Editing a nanobody against a halobacterial output domain

The target is a halobacterial output domain-containing protein from the Haloarculaceae, and the sequence used may be just one domain of it. The binding site spans helical, loop and strand residues, with acidic and hydrophobic side chains close together.

Target sequence: MRTRSMGEPQSASQAVVEAVAARAGVDPLELETPLYDAIDPDELDALLEGTNRGGRSPVEVTLRYNGYMVTVDGDLTVTITE

Starting nanobody: QVQLVESGGGLVQAGGSLRLSCAASGITVSGFAMAWYRQDPGKQRALVARIDIGGIITYDDSVKGRFTISRDNAKNTVHLQMNSLKPEDTAVYYCNADDEYRDLMYWGQGTQVTVSS

Predicted complex (target, then binder):
């Protein structure tokens, strides 16, 4: 049985929110600051999704969100470095 | 679409020189604080050199007098001239563009610099 991506984030904005909520130990709806205050979620999604054509995403983005420094790449990997 | 593409890394003997280049697209380097960071395995990225929008340059103490950051607005590139290289300079070097108004940073893919004894 191959590993499959069930329940994993489908967008950069979703990946960021879920990672920060998990790190903070809360439900995403309980985060004090909405993602929109840091960046337009559609802008973030378009930036990273547009670079995945052909399996390439050379850019990473770092933002401050809910007191964390959050880095996300085109593979939707999120690193929190606070 | 934003891209930062680093080049110029490689293997060099101690005492040698390398010139790193960062070609930007989707942003204009004159509108951002531009920087080079380094990353050692298992560590956070650390600032090496930064040139802000106003042209103010900051260097990490360990590279002052040896490295020079510059910005070429006409070619939309940023460079790091690395002279008198030491084995301790071995790391992956990343180009960084800092949008200070939005508190957002963009990173390139990194380029490996390896300095042999």

All structures and binding outcomes here are computed, and none has been measured. Residues are numbered sequentially along each chain, without an antibody numbering scheme. Each mutant is compared with the parent sequence, meaning the best design so far.

At the start, the binder's CDR3 loop lies along the target's strand around Val61. In the binder's framework, Trp107 pairs its backbone with target Glu60, and Arg45 forms a salt bridge with that same glutamate.

Does glutamine in place of the binder's Arg102 hurt or help binding?

Prediction: It hurts. Arg102, in CDR3, forms a salt bridge with target Glu43, and the mutant has no reliable pose. Glutamine can hydrogen bond but is uncharged, so losing the ion pair is a likely cause.

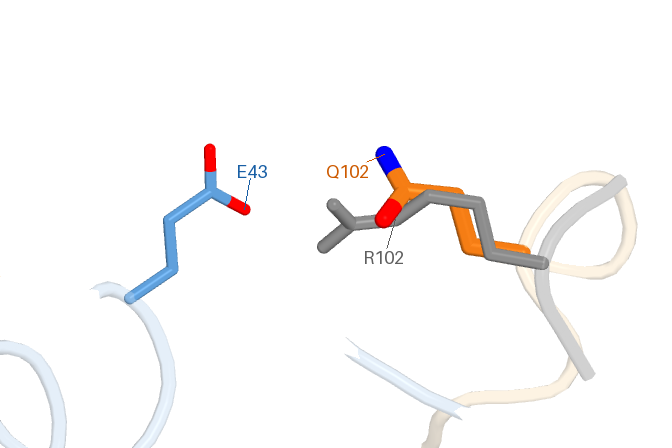
Glutamine in place of Arg102 near target Glu43, with the old side chain gray, the new one orange and the target blue. Throughout, dashed lines are the polar contacts of just the one model drawn; the text goes by what most predictions agree on, which may be fewer bonds.

Is the mutant with serine in place of Ile56 a stronger or weaker binder than the parent sequence?

Prediction: Stronger. Neither residue at this CDR2 position touches the target consistently, so the contacts do not explain the gain. Ser56 is carried forward.

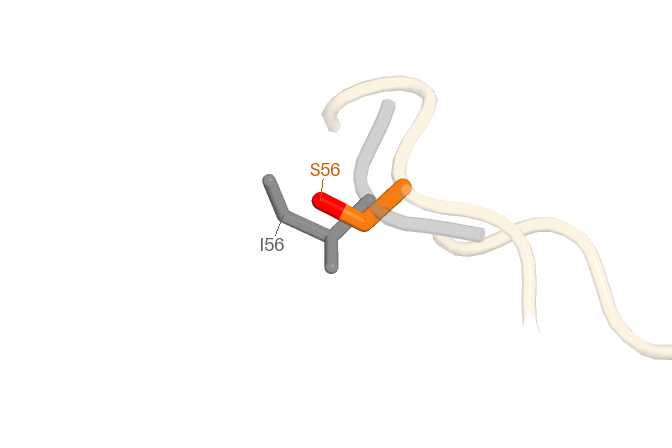
Serine in place of Ile56, with no target residue near enough to draw.

Is binding gained or reduced with leucine in place of Arg102?

Prediction: Reduced. The salt bridge to target Glu43 gives way to a glancing contact with target Ala38. A hydrophobic side chain seems a poor partner for this acidic spot.

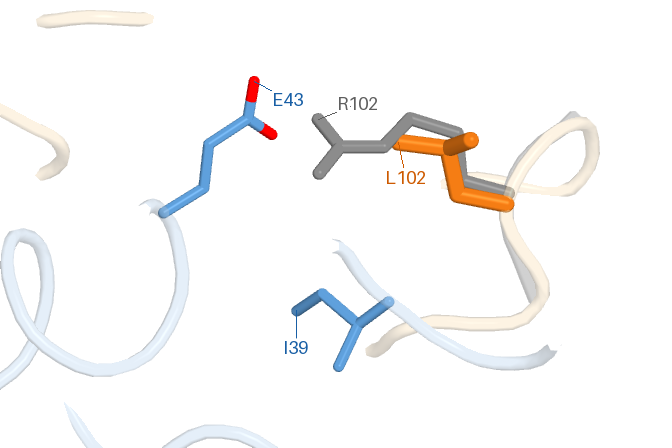
Leucine in place of Arg102, beside target Ile39 and Glu43.

With lysine in place of Arg102 and phenylalanine in place of both Leu104 and Tyr106, should we expect the binder to improve?

Prediction: No, expect a decline. In the parent's CDR3, Arg102 pairs with target Glu43, Leu104 rests on target Ile39 and Leu63, and Tyr106 covers target Leu47, Val59 and Val61. The mutant cannot be placed with confidence. Charge and hydrophobicity are broadly preserved, so shape may matter, but no single edit can be blamed.

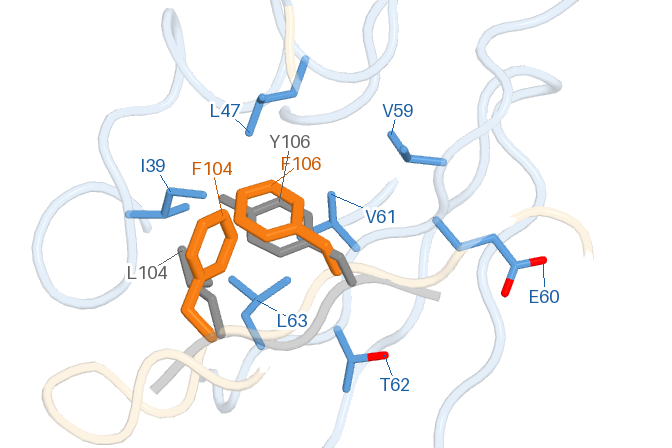
Phenylalanine in place of Leu104 and Tyr106, with target residues including Ile39, Leu47, Val59, Val61 and Leu63.

Does serine in place of Leu104 hurt or help binding?

Prediction: It hurts badly. Leucine nestles against target Ile39 and Leu63, whereas the mutant finds no dependable pose. Serine is probably too small and polar to cover this hydrophobic surface.

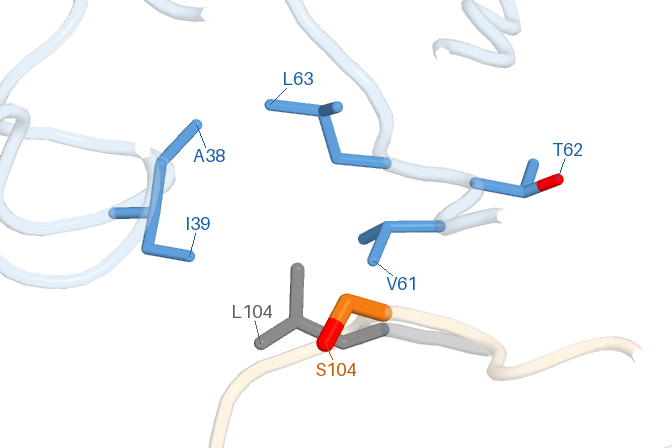
Serine in place of Leu104, overlaid on the parent's pose near target Ile39, Val61 and Leu63.

Does methionine in place of Leu104 make a stronger or weaker binder?

Prediction: Neither, it is about on par with the parent sequence. Methionine keeps the contact with target Ile39, though not with Leu63. A flexible hydrophobic chain of similar size appears to be enough. The parent keeps leucine.

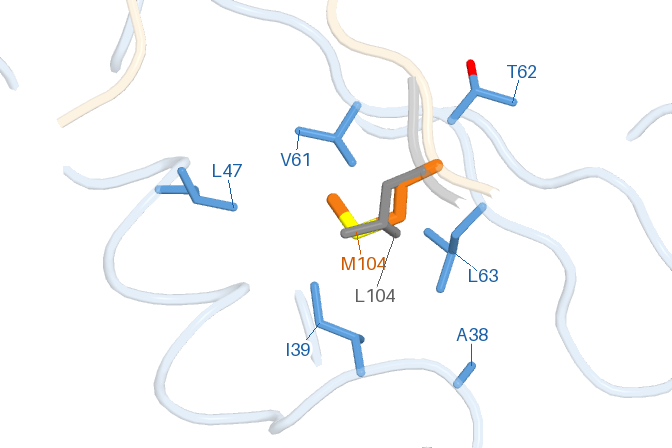
Methionine in place of Leu104, among target Ile39, Leu47, Val61 and Leu63.

Is binding gained or reduced with serine in place of Asp103?

Prediction: Neither, it is essentially unchanged. This CDR3 aspartate forms a salt bridge with target Arg64 in the starting design, but in the current parent it only brushes target Thr62, Leu63 and Arg64. Serine does the same, suggesting that the negative charge contributes little. Asp103 stays.

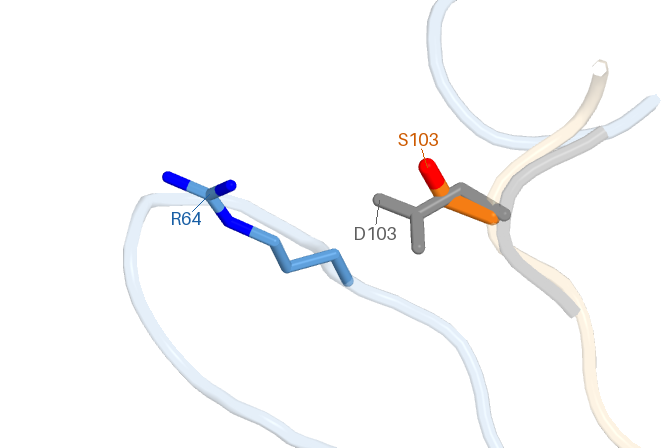
Serine in place of Asp103, near target Arg64.

With Ser56 now present, should we expect glutamine in place of Arg102 to improve the binder?

Prediction: No, expect a decline. Glutamine just grazes target Ala38, which apparently cannot make up for the lost salt bridge with Glu43.

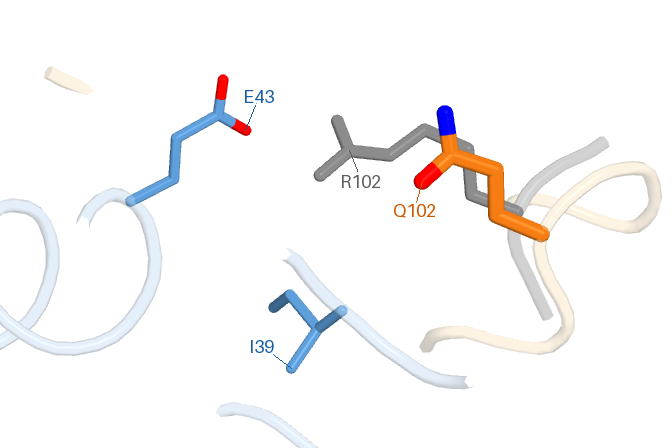
Glutamine in place of Arg102, beside target Ile39 and Glu43.

Does glutamate in place of Tyr106 hurt or help binding?

Prediction: It hurts severely. The tyrosine ring lies on target Leu47, Val59 and Val61, and the mutant has no trustworthy pose. Burying a carboxylate against these nonpolar side chains would be costly, which probably accounts for the drop.

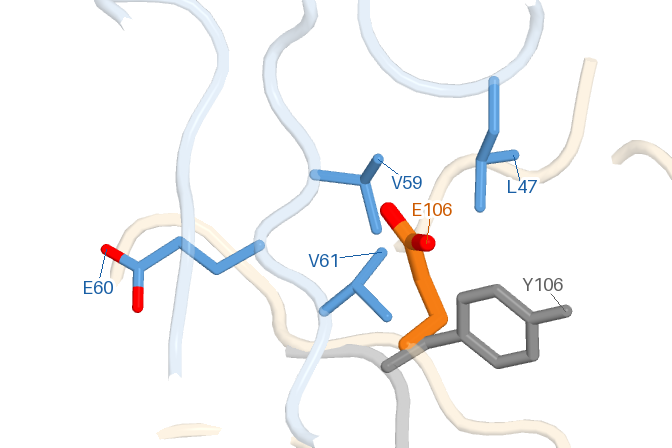
Glutamate in place of Tyr106, overlaid on the parent's pose near target Leu47, Val59, Glu60 and Val61.

Is the mutant with asparagine in place of Arg102 a stronger or weaker binder?

Prediction: Weaker. Its position on the target is uncertain. Short and neutral, asparagine offers neither the reach nor the charge with which arginine engages target Glu43.

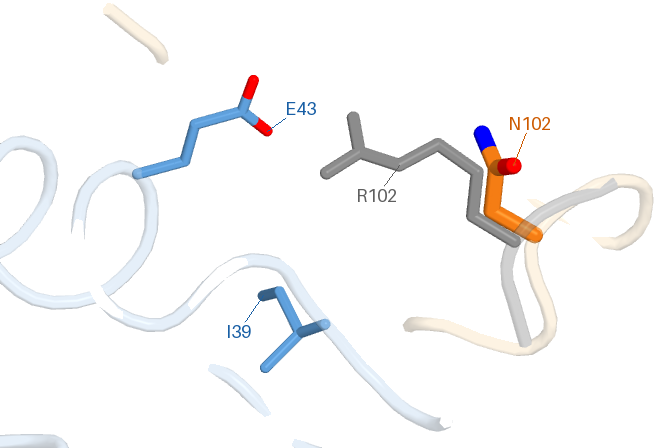
Asparagine in place of Arg102, beside target Ile39 and Glu43.

Is binding gained or reduced with isoleucine in place of Tyr106?

Prediction: Gained, and by a wide margin. Tyrosine touches target Leu47, Val59 and Val61, while isoleucine settles on Val59 alone. The binder's Leu104 also loses its packing with target Leu63, and its Met105 with target Thr62. A compact, wholly nonpolar side chain may fit the patch better, though the thinner contacts do not explain so large a gain. Ile106 joins Ser56 in the parent sequence.

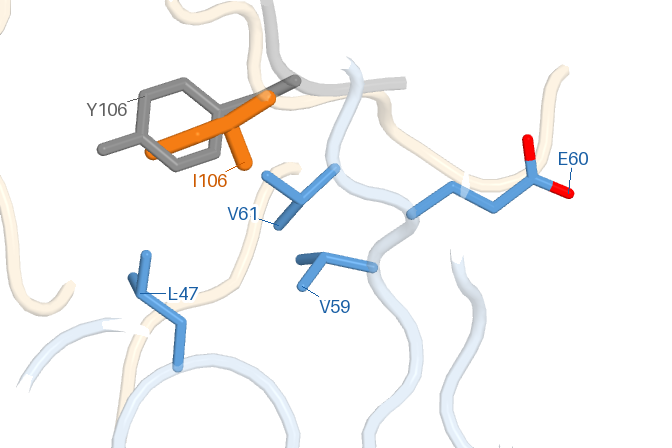
Isoleucine in place of Tyr106, facing target Leu47, Val59, Glu60 and Val61.

On this new parent, should we expect glutamine in place of Arg102 to improve the binder?

Prediction: No, expect a decline. Glutamine skims target Ala38, Ile39 and Glu43 but forms no salt bridge. The ion pair seems to matter even with Ile106 present.

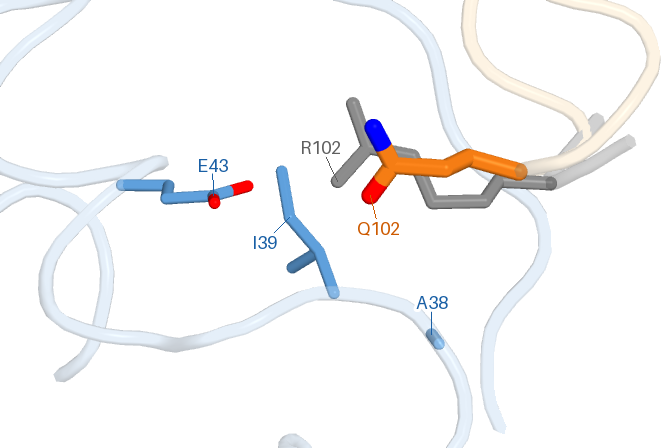
Glutamine in place of Arg102, near target Ala38, Ile39 and Glu43.

Does glycine in place of Asp103 hurt or help binding?

Prediction: It hurts. Both residues make only faint contact with target Thr62, Leu63 and Arg64, so the interface shows no clear cause. Glycine may make the loop too flexible.

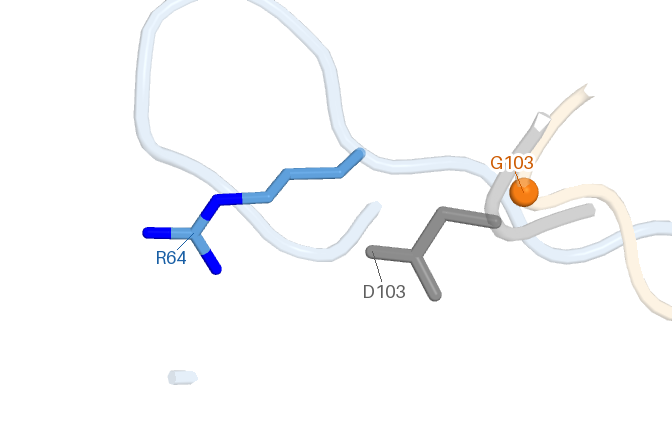
Glycine in place of Asp103, near target Arg64.

Does glycine in place of Ser30 make a stronger or weaker binder?

Prediction: Neither, it roughly matches the parent sequence. This CDR1 position has no lasting contact with the target in either form, and Ser30 stays.

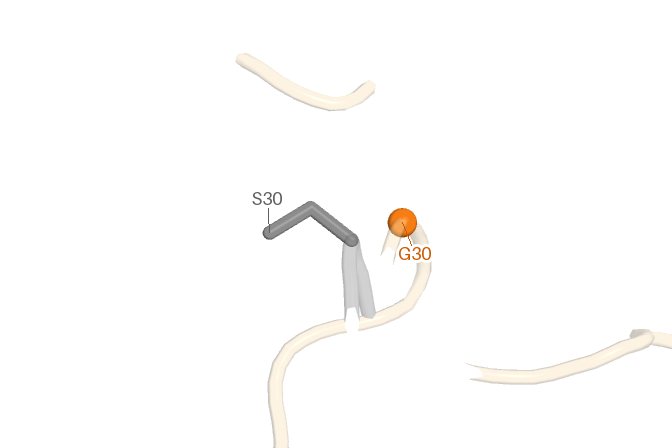
Glycine in place of Ser30, with no target residue within drawing range.

Is binding gained or reduced with valine in place of Asp103?

Prediction: Reduced. Where aspartate hardly meets the target, valine forms a backbone-to-backbone hydrogen bond with target Arg64 and leans on Arg64 and Met69. These added contacts leave the decline unexplained, and show that touching more of the target need not make a better design.

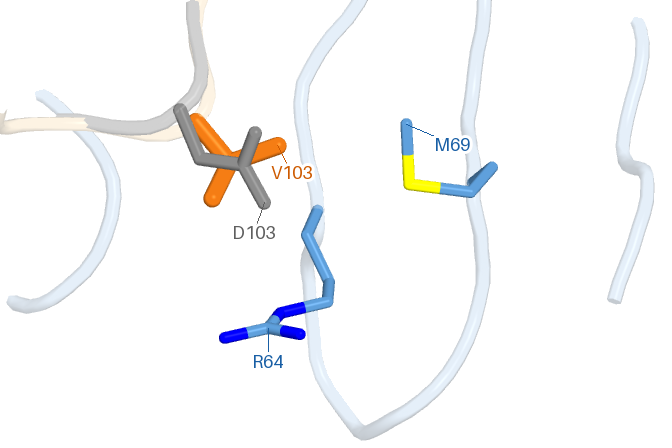
Valine in place of Asp103, beside target Arg64 and Met69.

With glutamine in place of Ile106, should we expect the binder to improve?

Prediction: No, expect a steep decline. Isoleucine sits against target Val59, and the mutant has no convincing pose. Since neutral glutamine fares poorly just as glutamate does, the trouble is probably polarity on a hydrophobic patch, beyond any effect of charge.

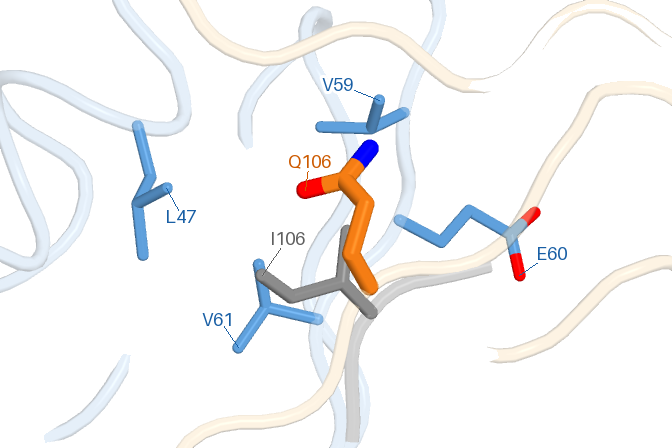
Glutamine in place of Ile106, overlaid on the parent's pose near target Leu47, Val59, Glu60 and Val61.

Does isoleucine in place of Arg102 hurt or help binding?

Prediction: It hurts. The salt bridge with target Glu43 disappears, and isoleucine makes no stable contact of its own. Like leucine, it has nothing to offer a carboxylate.

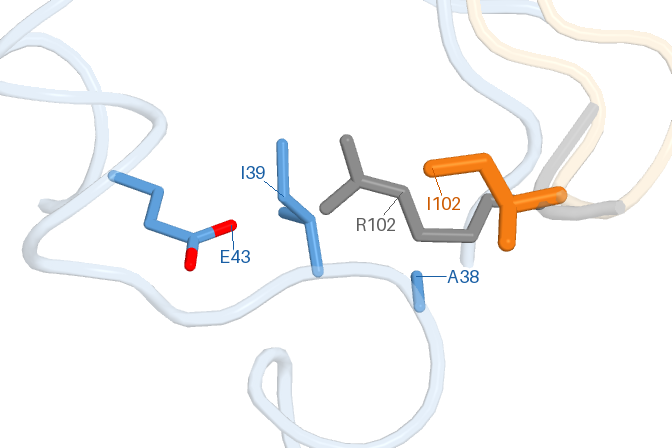
Isoleucine in place of Arg102, near target Ala38, Ile39 and Glu43.

Is the mutant with leucine in place of Phe32, arginine in place of Asp103 and methionine in place of Leu104 a stronger or weaker binder?

Prediction: Stronger. Position 32, in CDR1, has no regular target contact before or after. Arg103 trades aspartate's light touch on target Thr62, Leu63 and Arg64 for hydrogen bonds to the backbone of target Asp37 and Ala38, a role suited to its long reach and hydrogen bond donors. Met104 keeps leucine's contacts with target Ile39 and Val61 and adds Glu43 and Leu44. Methionine alone makes little difference in an earlier parent, but the gain here cannot be assigned to any one edit. All three are kept.

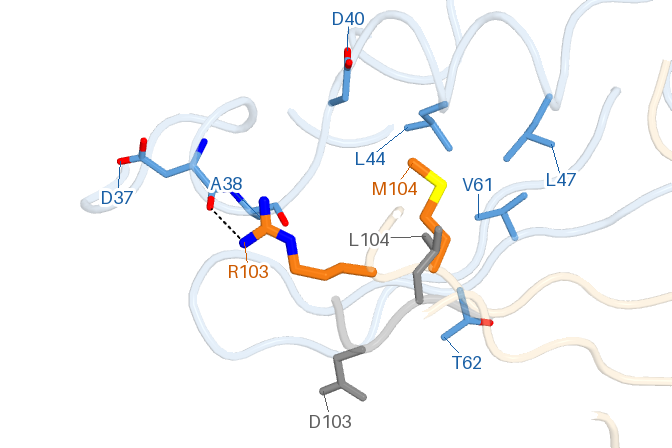
Arginine in place of Asp103 and methionine in place of Leu104, with target residues including Asp37, Ala38, Leu44 and Val61.

This mutant is the best design overall, carrying Leu32, Ser56, Arg103, Met104 and Ile106. It is predicted to bind far better than the starting nanobody, with a confidently modelled interface.

Final sequence: QVQLVESGGGLVQAGGSLRLSCAASGITVSGLAMAWYRQDPGKQRALVARIDIGGSITYDDSVKGRFTISRDNAKNTVHLQMNSLKPEDTAVYYCNADDEYRRMMIWGQGTQVTVSS

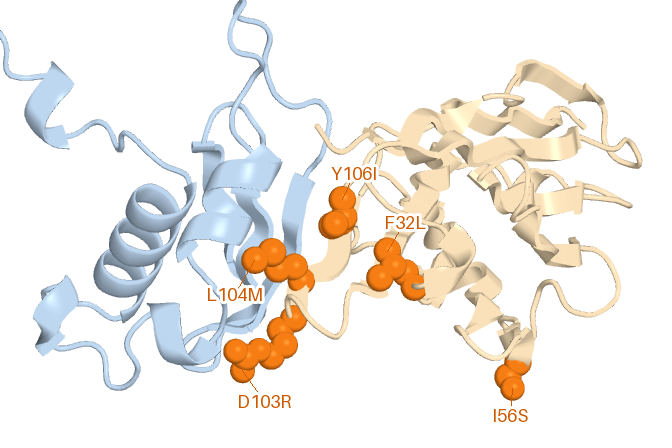
The final complex, with the target pale blue, the binder pale orange and the side chains that differ from the start as orange spheres.

What does this target want from a binder? The predictions favor a CDR3 that joins a charged anchor to hydrophobic packing. Binder position 102 prefers arginine, paired with target Glu43. Position 104 suits leucine or methionine against target Ile39 and Val61. Position 106 does best with isoleucine, which rests on target Leu47 and Val59 in the final model. At position 103, arginine reaching the backbone of target Asp37 and Ala38 belongs to the best combination, though it is untested alone. Serine at 56 is also favored, for reasons the interface does not reveal.

The final model also retains contacts from unedited positions. The binder's Met105 and Trp107 pair their backbones with target Thr62 and Glu60, its Arg45 bridges to Glu60, its Val2 meets Leu47, and its Gln3 lies on Pro58. The predictions argue against uncharged replacements at binder position 102, glycine or valine at 103, serine at 104, and glutamate or glutamine at 106.